Student: The target is UPF0301 protein Spro_4027, from Enterobacterales: MNLQHHFLIAMPSLQDPRFKRSVIYVCEHNEDGAMGLVINKPVEQFTVETVLSKLKIMPQARDPAISLDKPVFAGGPLADDRGFILHTPRKGFGSSIQISPDTMITTSKDVLETLGTPEQPDDVLVALGYAGWEKGQLEQEVLENAWLTIEADTDILFHTPIASRWREAANRLGIDICSIANHAGHA
The starting minibinder is: MRRLTLEEFLAIADEFWYIDEDGELVVVELTEEEIEEFKEYYKEHPGGSYETPYEALKEFIRRKRQ

Here is the predicted structure of the unmutated complex.
Amino acid sequence: MNLQHHFLIAMPSLQDPRFKRSVIYVCEHNEDGAMGLVINKPVEQFTVETVLSKLKIMPQARDPAISLDKPVFAGGPLADDRGFILHTPRKGFGSSIQISPDTMITTSKDVLETLGTPEQPDDVLVALGYAGWEKGQLEQEVLENAWLTIEADTDILFHTPIASRWREAANRLGIDICSIANHAGHA
Amino acid sequence: MRRLTLEEFLAIADEFWYIDEDGELVVVELTEEEIEEFKEYYKEHPGGSYETPYEALKEFIRRKRQ
């Protein structure tokens, strides 16, 4: 089982408050474990502009057509102060891993320095923290029906409204996840 | 850039940033020597339920750069 570049969609029965109703993008899944980012839990009143305002390096020419009023996500409970930037491919960033033909994850500040300029990646998601699974743990949780799984797409990842991501990801499987949630609550 | 393992990327990426308890953005850049020193440090501080490689790395950096 390799779920790299997949969404994990929290089943309604998953009641862990850290992951209830979450959608997770799996960045890595191998024999030693897995790592992912929650993509539908924004940090309230905390935007890309907020992060950039804390950089000491002053700006290159900003493009006023590029909005910095974009949410930063609570990516998961591990290292919840540490920045991860999920983005469409662009050459030249330092500490980076290619996840798929359409996605990279970067931890170096060089990608932050491009945001709001023409040099930024076409699509960007900024997260603080990540979700982690030890060896065999994600596979077991999938077998126990904690997660629906689907190959990720960049529209849900970068463009779909945040509040709709959980339902829309399940809809791509033909599943009305809100209907399942109502039955779980009434059973 | 050399290929990173998941464990390396999560624990000891060459460069990363975080938001500290005062709300300030901190950038960490690690030399190859610092990475190797951290690996020795971490063998002496294996993780528990409240210790992660990342938390160990932050403590290591705090001690080395004081």
Every structure and binding change here is computed from modelled interfaces rather than measured.

With W17M in the binder, what would you anticipate for binding?

Tutor: A large predicted decline. Binder W17 packs against target V51, I85, L112, V126 and L128, and its backbone hydrogen-bonds to G83. With methionine, no reliable pose emerges, suggesting that this greasy pocket needs the broad ring.

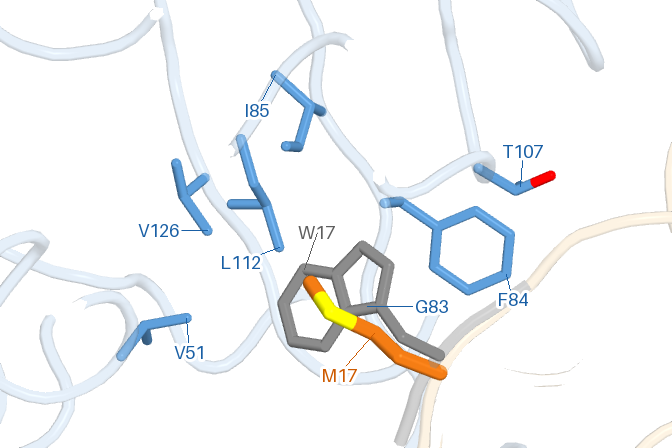
W17M is overlaid on the earlier pose near target V51, I85 and L112, with the old side chain gray, the new orange and target residues blue. Dashes in these pictures mark polar contacts in a single prediction; the text goes by what most predictions agree on, which may be fewer bonds.

Student: Is F9K/V27I/Y54H predicted to be affinity-enhancing, affinity-reducing or neutral?

Tutor: Affinity-enhancing, so it becomes the current lead. Binder F9 only grazes target R82, whereas K9 rests on I97. Binder I27 adds target L55 to its K109 contact, and H54 hydrogen-bonds to R82 as well as D81. The pose shifts, bringing binder L6 against target C27, E28 and I97. No single mutation can be credited.

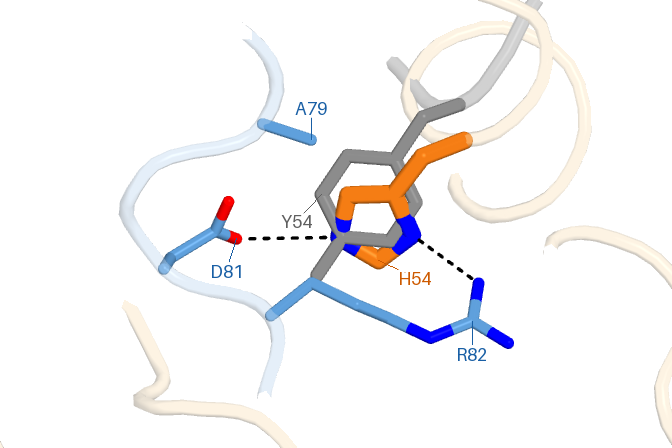
Y54H is shown with target A79, D81 and R82.

Student: For predicted binding, is E51M an upgrade or a downgrade?

Tutor: A large downgrade. Binder E51 leans on target L78, but methionine finds no lasting contact, and binder L6 loses target I99. Those changes hardly explain so big a drop.

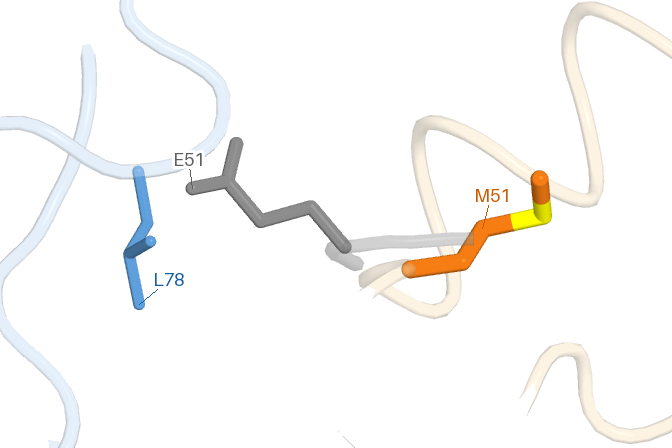
E51M is shown beside target L78.

Student: Choose a label for the predicted effect of L6E/K9F/I27P: beneficial, detrimental or neutral.

Tutor: Strongly detrimental, with no dependable pose. Binder L6 normally nestles among target C27, M35, I97 and I99, where a charge would be costly. Proline could also distort the strand that meets target L55 and K109. Either might contribute, as might the change beside I97.

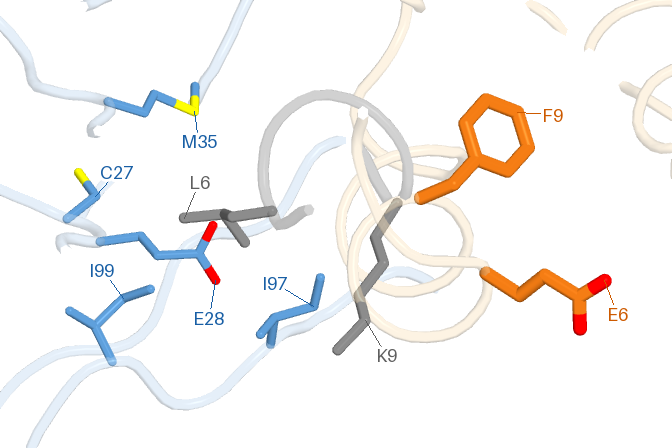
L6E and K9F are overlaid on the earlier pose near target C27, M35, I97 and I99.

Student: Tell me plainly whether L6I/K9Y/L25A is expected to help or harm binding.

Tutor: It harms. The pose moves, and binder I6 keeps only M35 from leucine's target patch. Y9 still touches target I97, but A25 falls short of V51. Thinner hydrophobic packing at both sites is a plausible cause.

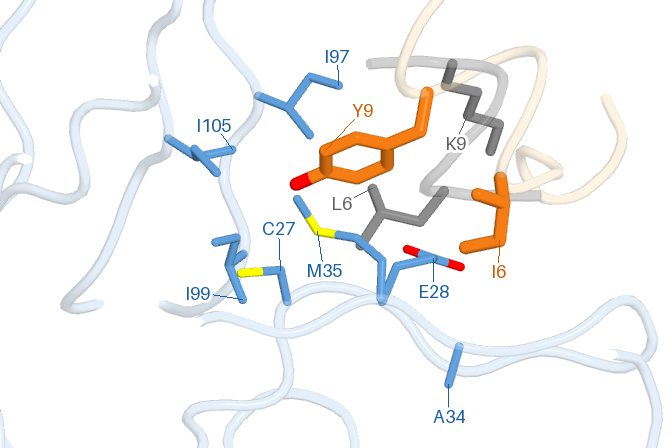
L6I and K9Y are shown near target C27, M35 and I97, with the old binder overlaid on the new pose.

Student: After E7W/E15D/I19V, does the modelled binder hold on more or less avidly?

Tutor: Far less avidly, it seems. Binder W7 trades glutamate's hydrogen bond to target Y130 for contacts with E28 and M35, while L6 loses target C27 and I99. Binder D15 gives up the bond to target S95, and V19 keeps its backbone pairing with D81. The new contacts apparently cannot offset the losses.

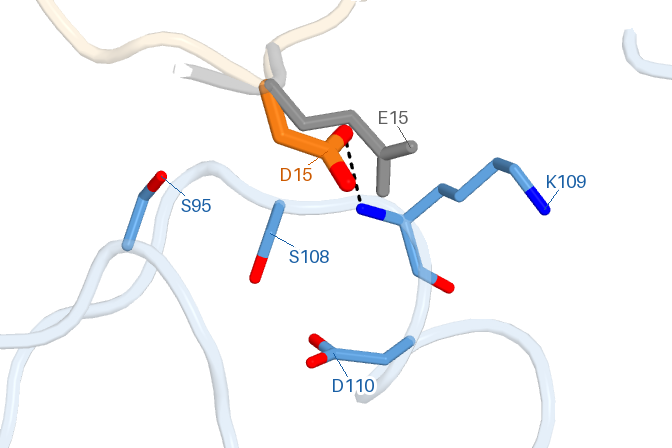
E15D is shown with target S95, S108 and K109.

Student: What would you anticipate from L6E/I27E/K58E?

Tutor: A steep predicted decline, with no trustworthy pose. Acids replace binder L6 and I27, both of which meet hydrophobic target residues. Binder K58's salt bridge to target D81 would also become a repulsion. Their separate effects are unknown.

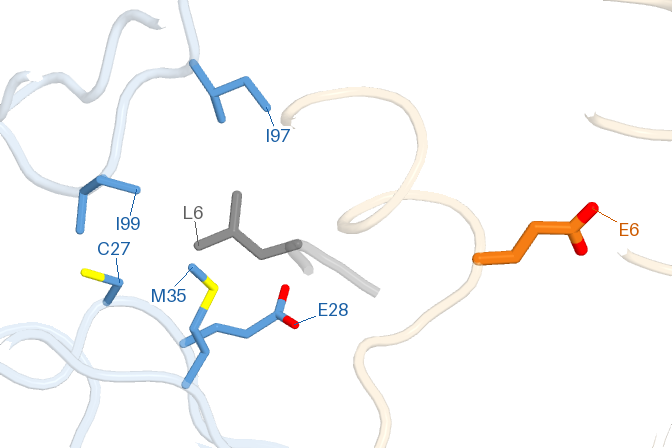
L6E is overlaid on the earlier pose near target C27, E28, M35 and I97.

Student: How would you classify Y18N for predicted affinity?

Tutor: Neutral, and the current lead stays. Binder Y18 lies against target D81 and R82, while asparagine retains just R82. With small gains and losses elsewhere, the ring appears dispensable.

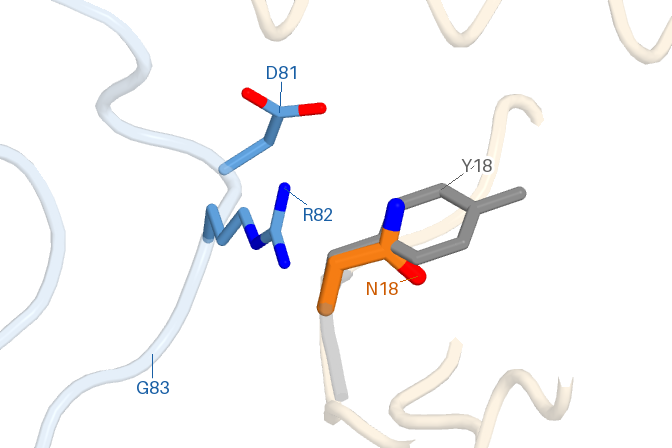
Y18N is shown with target D81, R82 and G83.

Student: Is L10F an upgrade or a downgrade?

Tutor: A predicted downgrade. Binder L10 fits among target M35, F84, I97 and I105. Phenylalanine loses I97 and the backbone hydrogen bond to R82, while neighboring binder L6 loses target C27 and I97. The ring is probably too bulky for this shared patch.

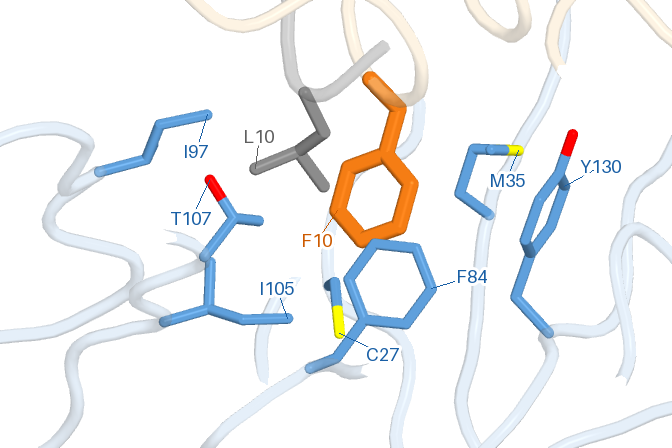
L10F is shown among target M35, F84, I97 and I105.

Student: Which label suits R2H/F16L/I19Y?

Tutor: Highly detrimental, by prediction, and no pose is convincing. Binder R2 has no regular partner, but F16 covers target R82, and I19 touches L128 while pairing with D81's backbone. Disturbing the strand on both sides of binder W17 may be responsible.

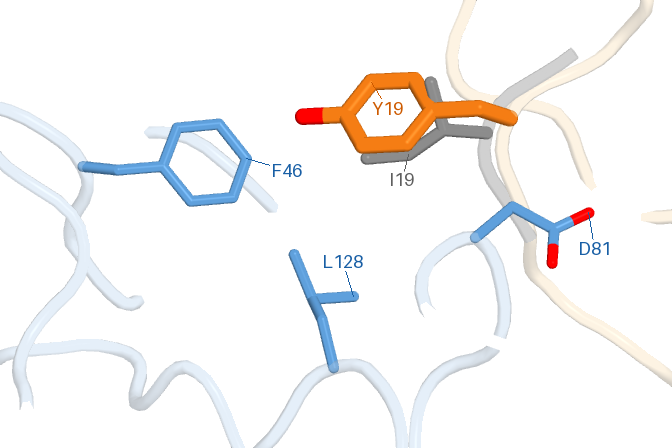
I19Y is shown with target F46, D81 and L128.

Student: Does E15Y/I19V/E51L help or harm?

Tutor: It harms predicted binding. In a shifted pose, binder Y15 reaches target R82, G83 and L112 but forfeits glutamate's hydrogen bonds to S95, T107 and K109. Binder V19 loses target D81 and L128, and L51 loses L78. The blame cannot be divided.

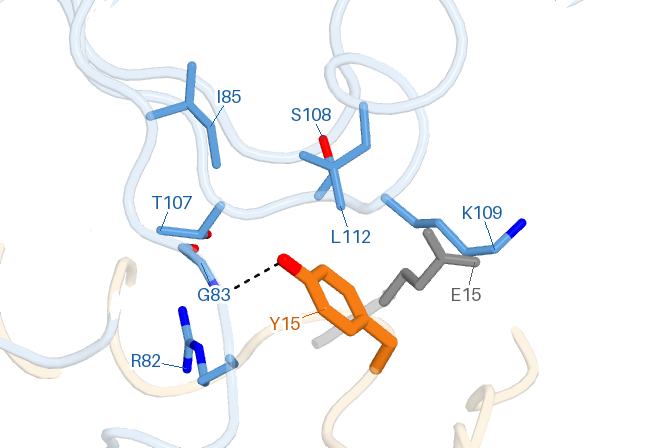
E15Y is shown near target R82, S108, K109 and L112, with the old binder overlaid on the new pose.

Student: After L25F, is binding more or less avid?

Tutor: More avid, the prediction suggests, making this the current lead. Binder F25 keeps leucine's contacts with target V51, K54 and L55 and extends to F46, which binder I19 now touches too. The larger ring seems to fill out this hydrophobic surface.

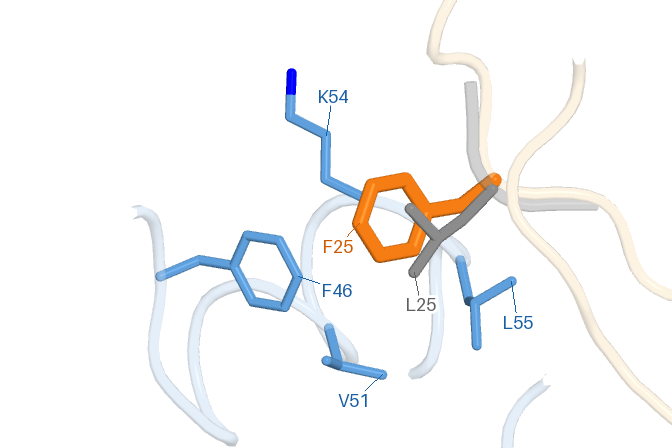
L25F is shown against target F46, V51, K54 and L55.

Student: What outcome would you expect from D14E/E15D/F25Y?

Tutor: A large decline in predicted binding. Binder E14 now bonds to target S95 through its backbone, D15 stops packing on K109, and Y25 loses V51. Tyrosine's hydroxyl may suit that oily patch poorly, though the other mutations could matter.

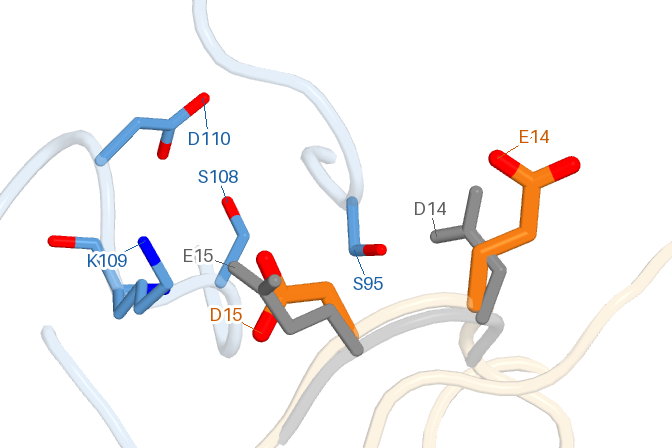
D14E and E15D are shown near target S95, S108 and K109.

Student: How do you classify L4Y/A13V/K43E?

Tutor: Affinity-enhancing in the prediction, and it becomes the current lead. Binder A13 merely brushes the target, whereas V13 settles against S95. Binder positions 4 and 43 have no stable contact before or after. Valine's packing may help, but it is never tested alone.

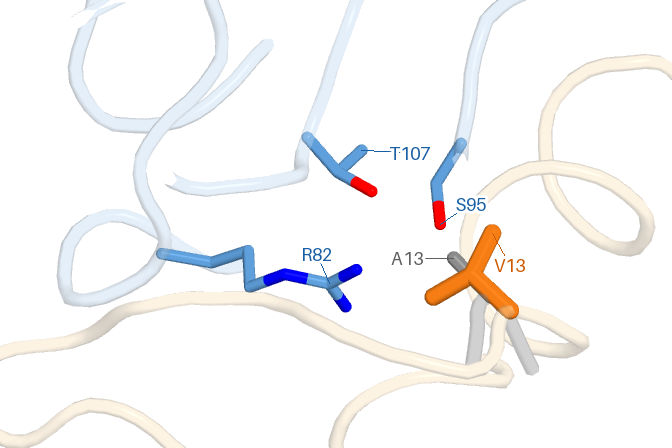
A13V is shown with target R82, S95 and T107.

Student: Upgrade or downgrade for G47D?

Tutor: Neither; a sideways move in predicted binding, so it is not kept. This binder loop position makes no sustained target contact with either residue.

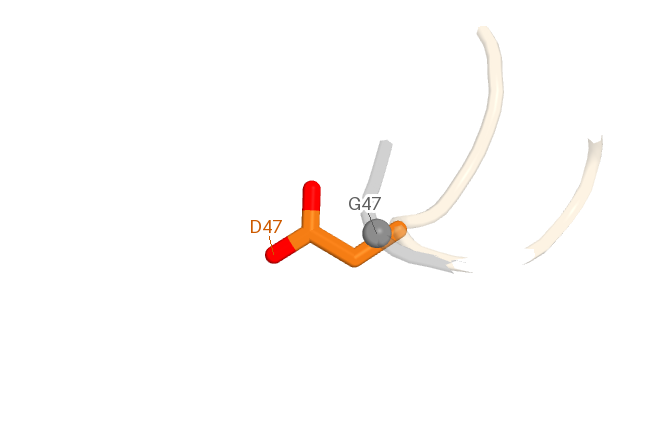
G47D is shown with no target residue close enough to draw.

Student: And your label for L6H/V13D/I27F?

Tutor: Very detrimental to predicted binding. Binder H6 leaves the patch around target M35 and I97, and F27 exchanges L55 for S108. Binder D13 gains a salt bridge to target R82 and a hydrogen bond to T107, apparently too little to repay the lost packing.

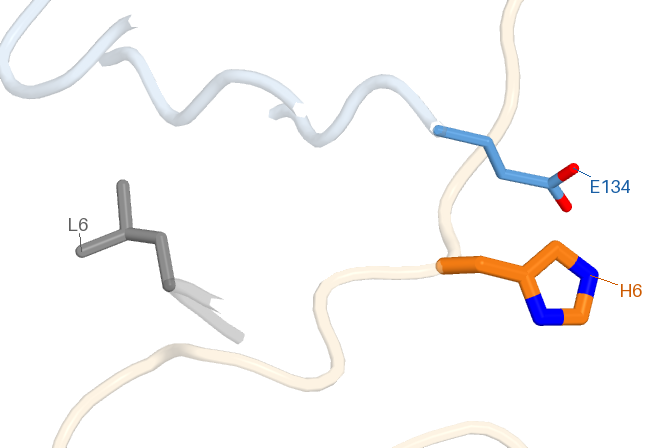
L6H is shown near target E134, with the old binder overlaid on the new pose.

Student: Does R3K help or harm?

Tutor: Neither, really, in the prediction, and the current lead stands. Binder R3 only skims target E31. Lysine keeps the charge without a persistent contact, so little seems at stake.

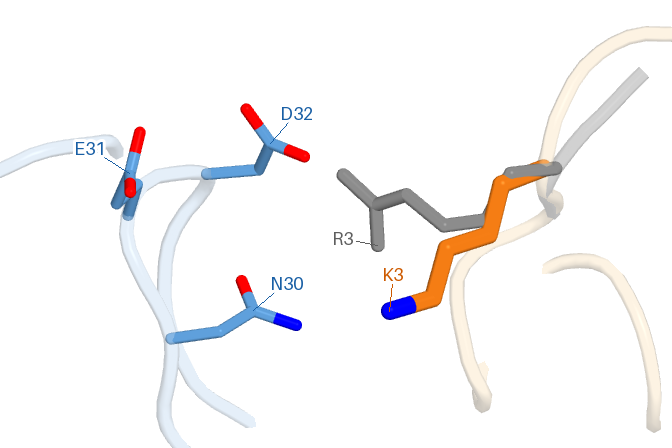
R3K is shown near target N30, E31 and D32.

Student: More or less avid after K9R/A11F/F25Y?

Tutor: Much less avid, as modelled. Binder R9 largely slips off target I97, and I19 loses F46. Yet binder F11 goes from alanine's glancing touch to packing on target A79, R82, F84 and Y130, and Y25 keeps phenylalanine's partners. The contacts do not clearly account for the size of the drop.

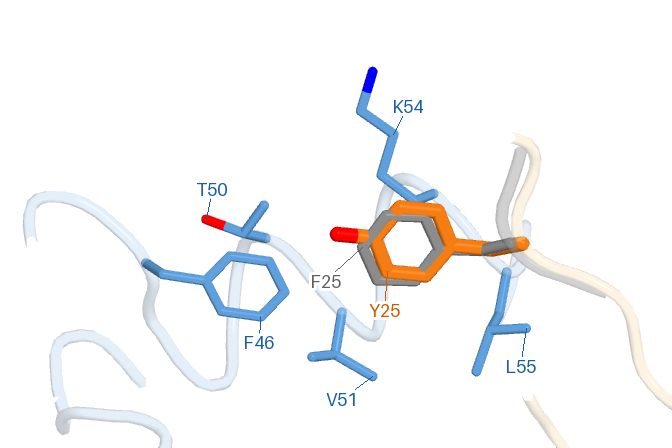
F25Y is shown with target F46, V51, K54 and L55.

Student: Which candidate is best overall?

Tutor: The one carrying L4Y/F9K/A13V/L25F/V27I/K43E/Y54H, predicted to bind far better than the start, with a confidently modelled interface: MRRYTLEEKLAIVDEFWYIDEDGEFVIVELTEEEIEEFKEYYEEHPGGSYETPHEALKEFIRRKRQ

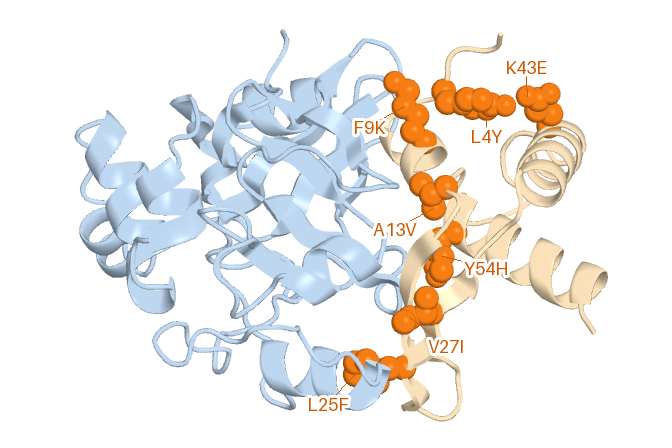
The final complex shows the target in pale blue, the binder in pale orange and side chains that differ from the start as orange spheres.

Student: What does this target want from a binder?

Tutor: The predictions favor well-fitted hydrophobic side chains around a strand that pairs with target D81 and G83. Tryptophan suits binder position 17, in the pocket lined by target V51, I85, L112, V126 and L128. Phenylalanine at 25 covers target F46, V51 and L55, flanked by isoleucines at 19 and 27. Leucines at 6 and 10 suit the patch around target M35 and I97.

The favored polar arrangement has binder E7 at target Y130, E15 at the T107 to K109 loop, H54 at D81 and R82, and K58 opposite D81, though none is tested alone. Binder E51 is worth keeping, while positions 3, 18 and 47 tolerate the changes tried.

The predictions argue against methionine at binder position 17 or 51 and phenylalanine at 10. Less certainly, because they come only with other mutations, they disfavor polar residues at 6, aspartate at 15, tyrosine at 25, and proline or glutamate at 27.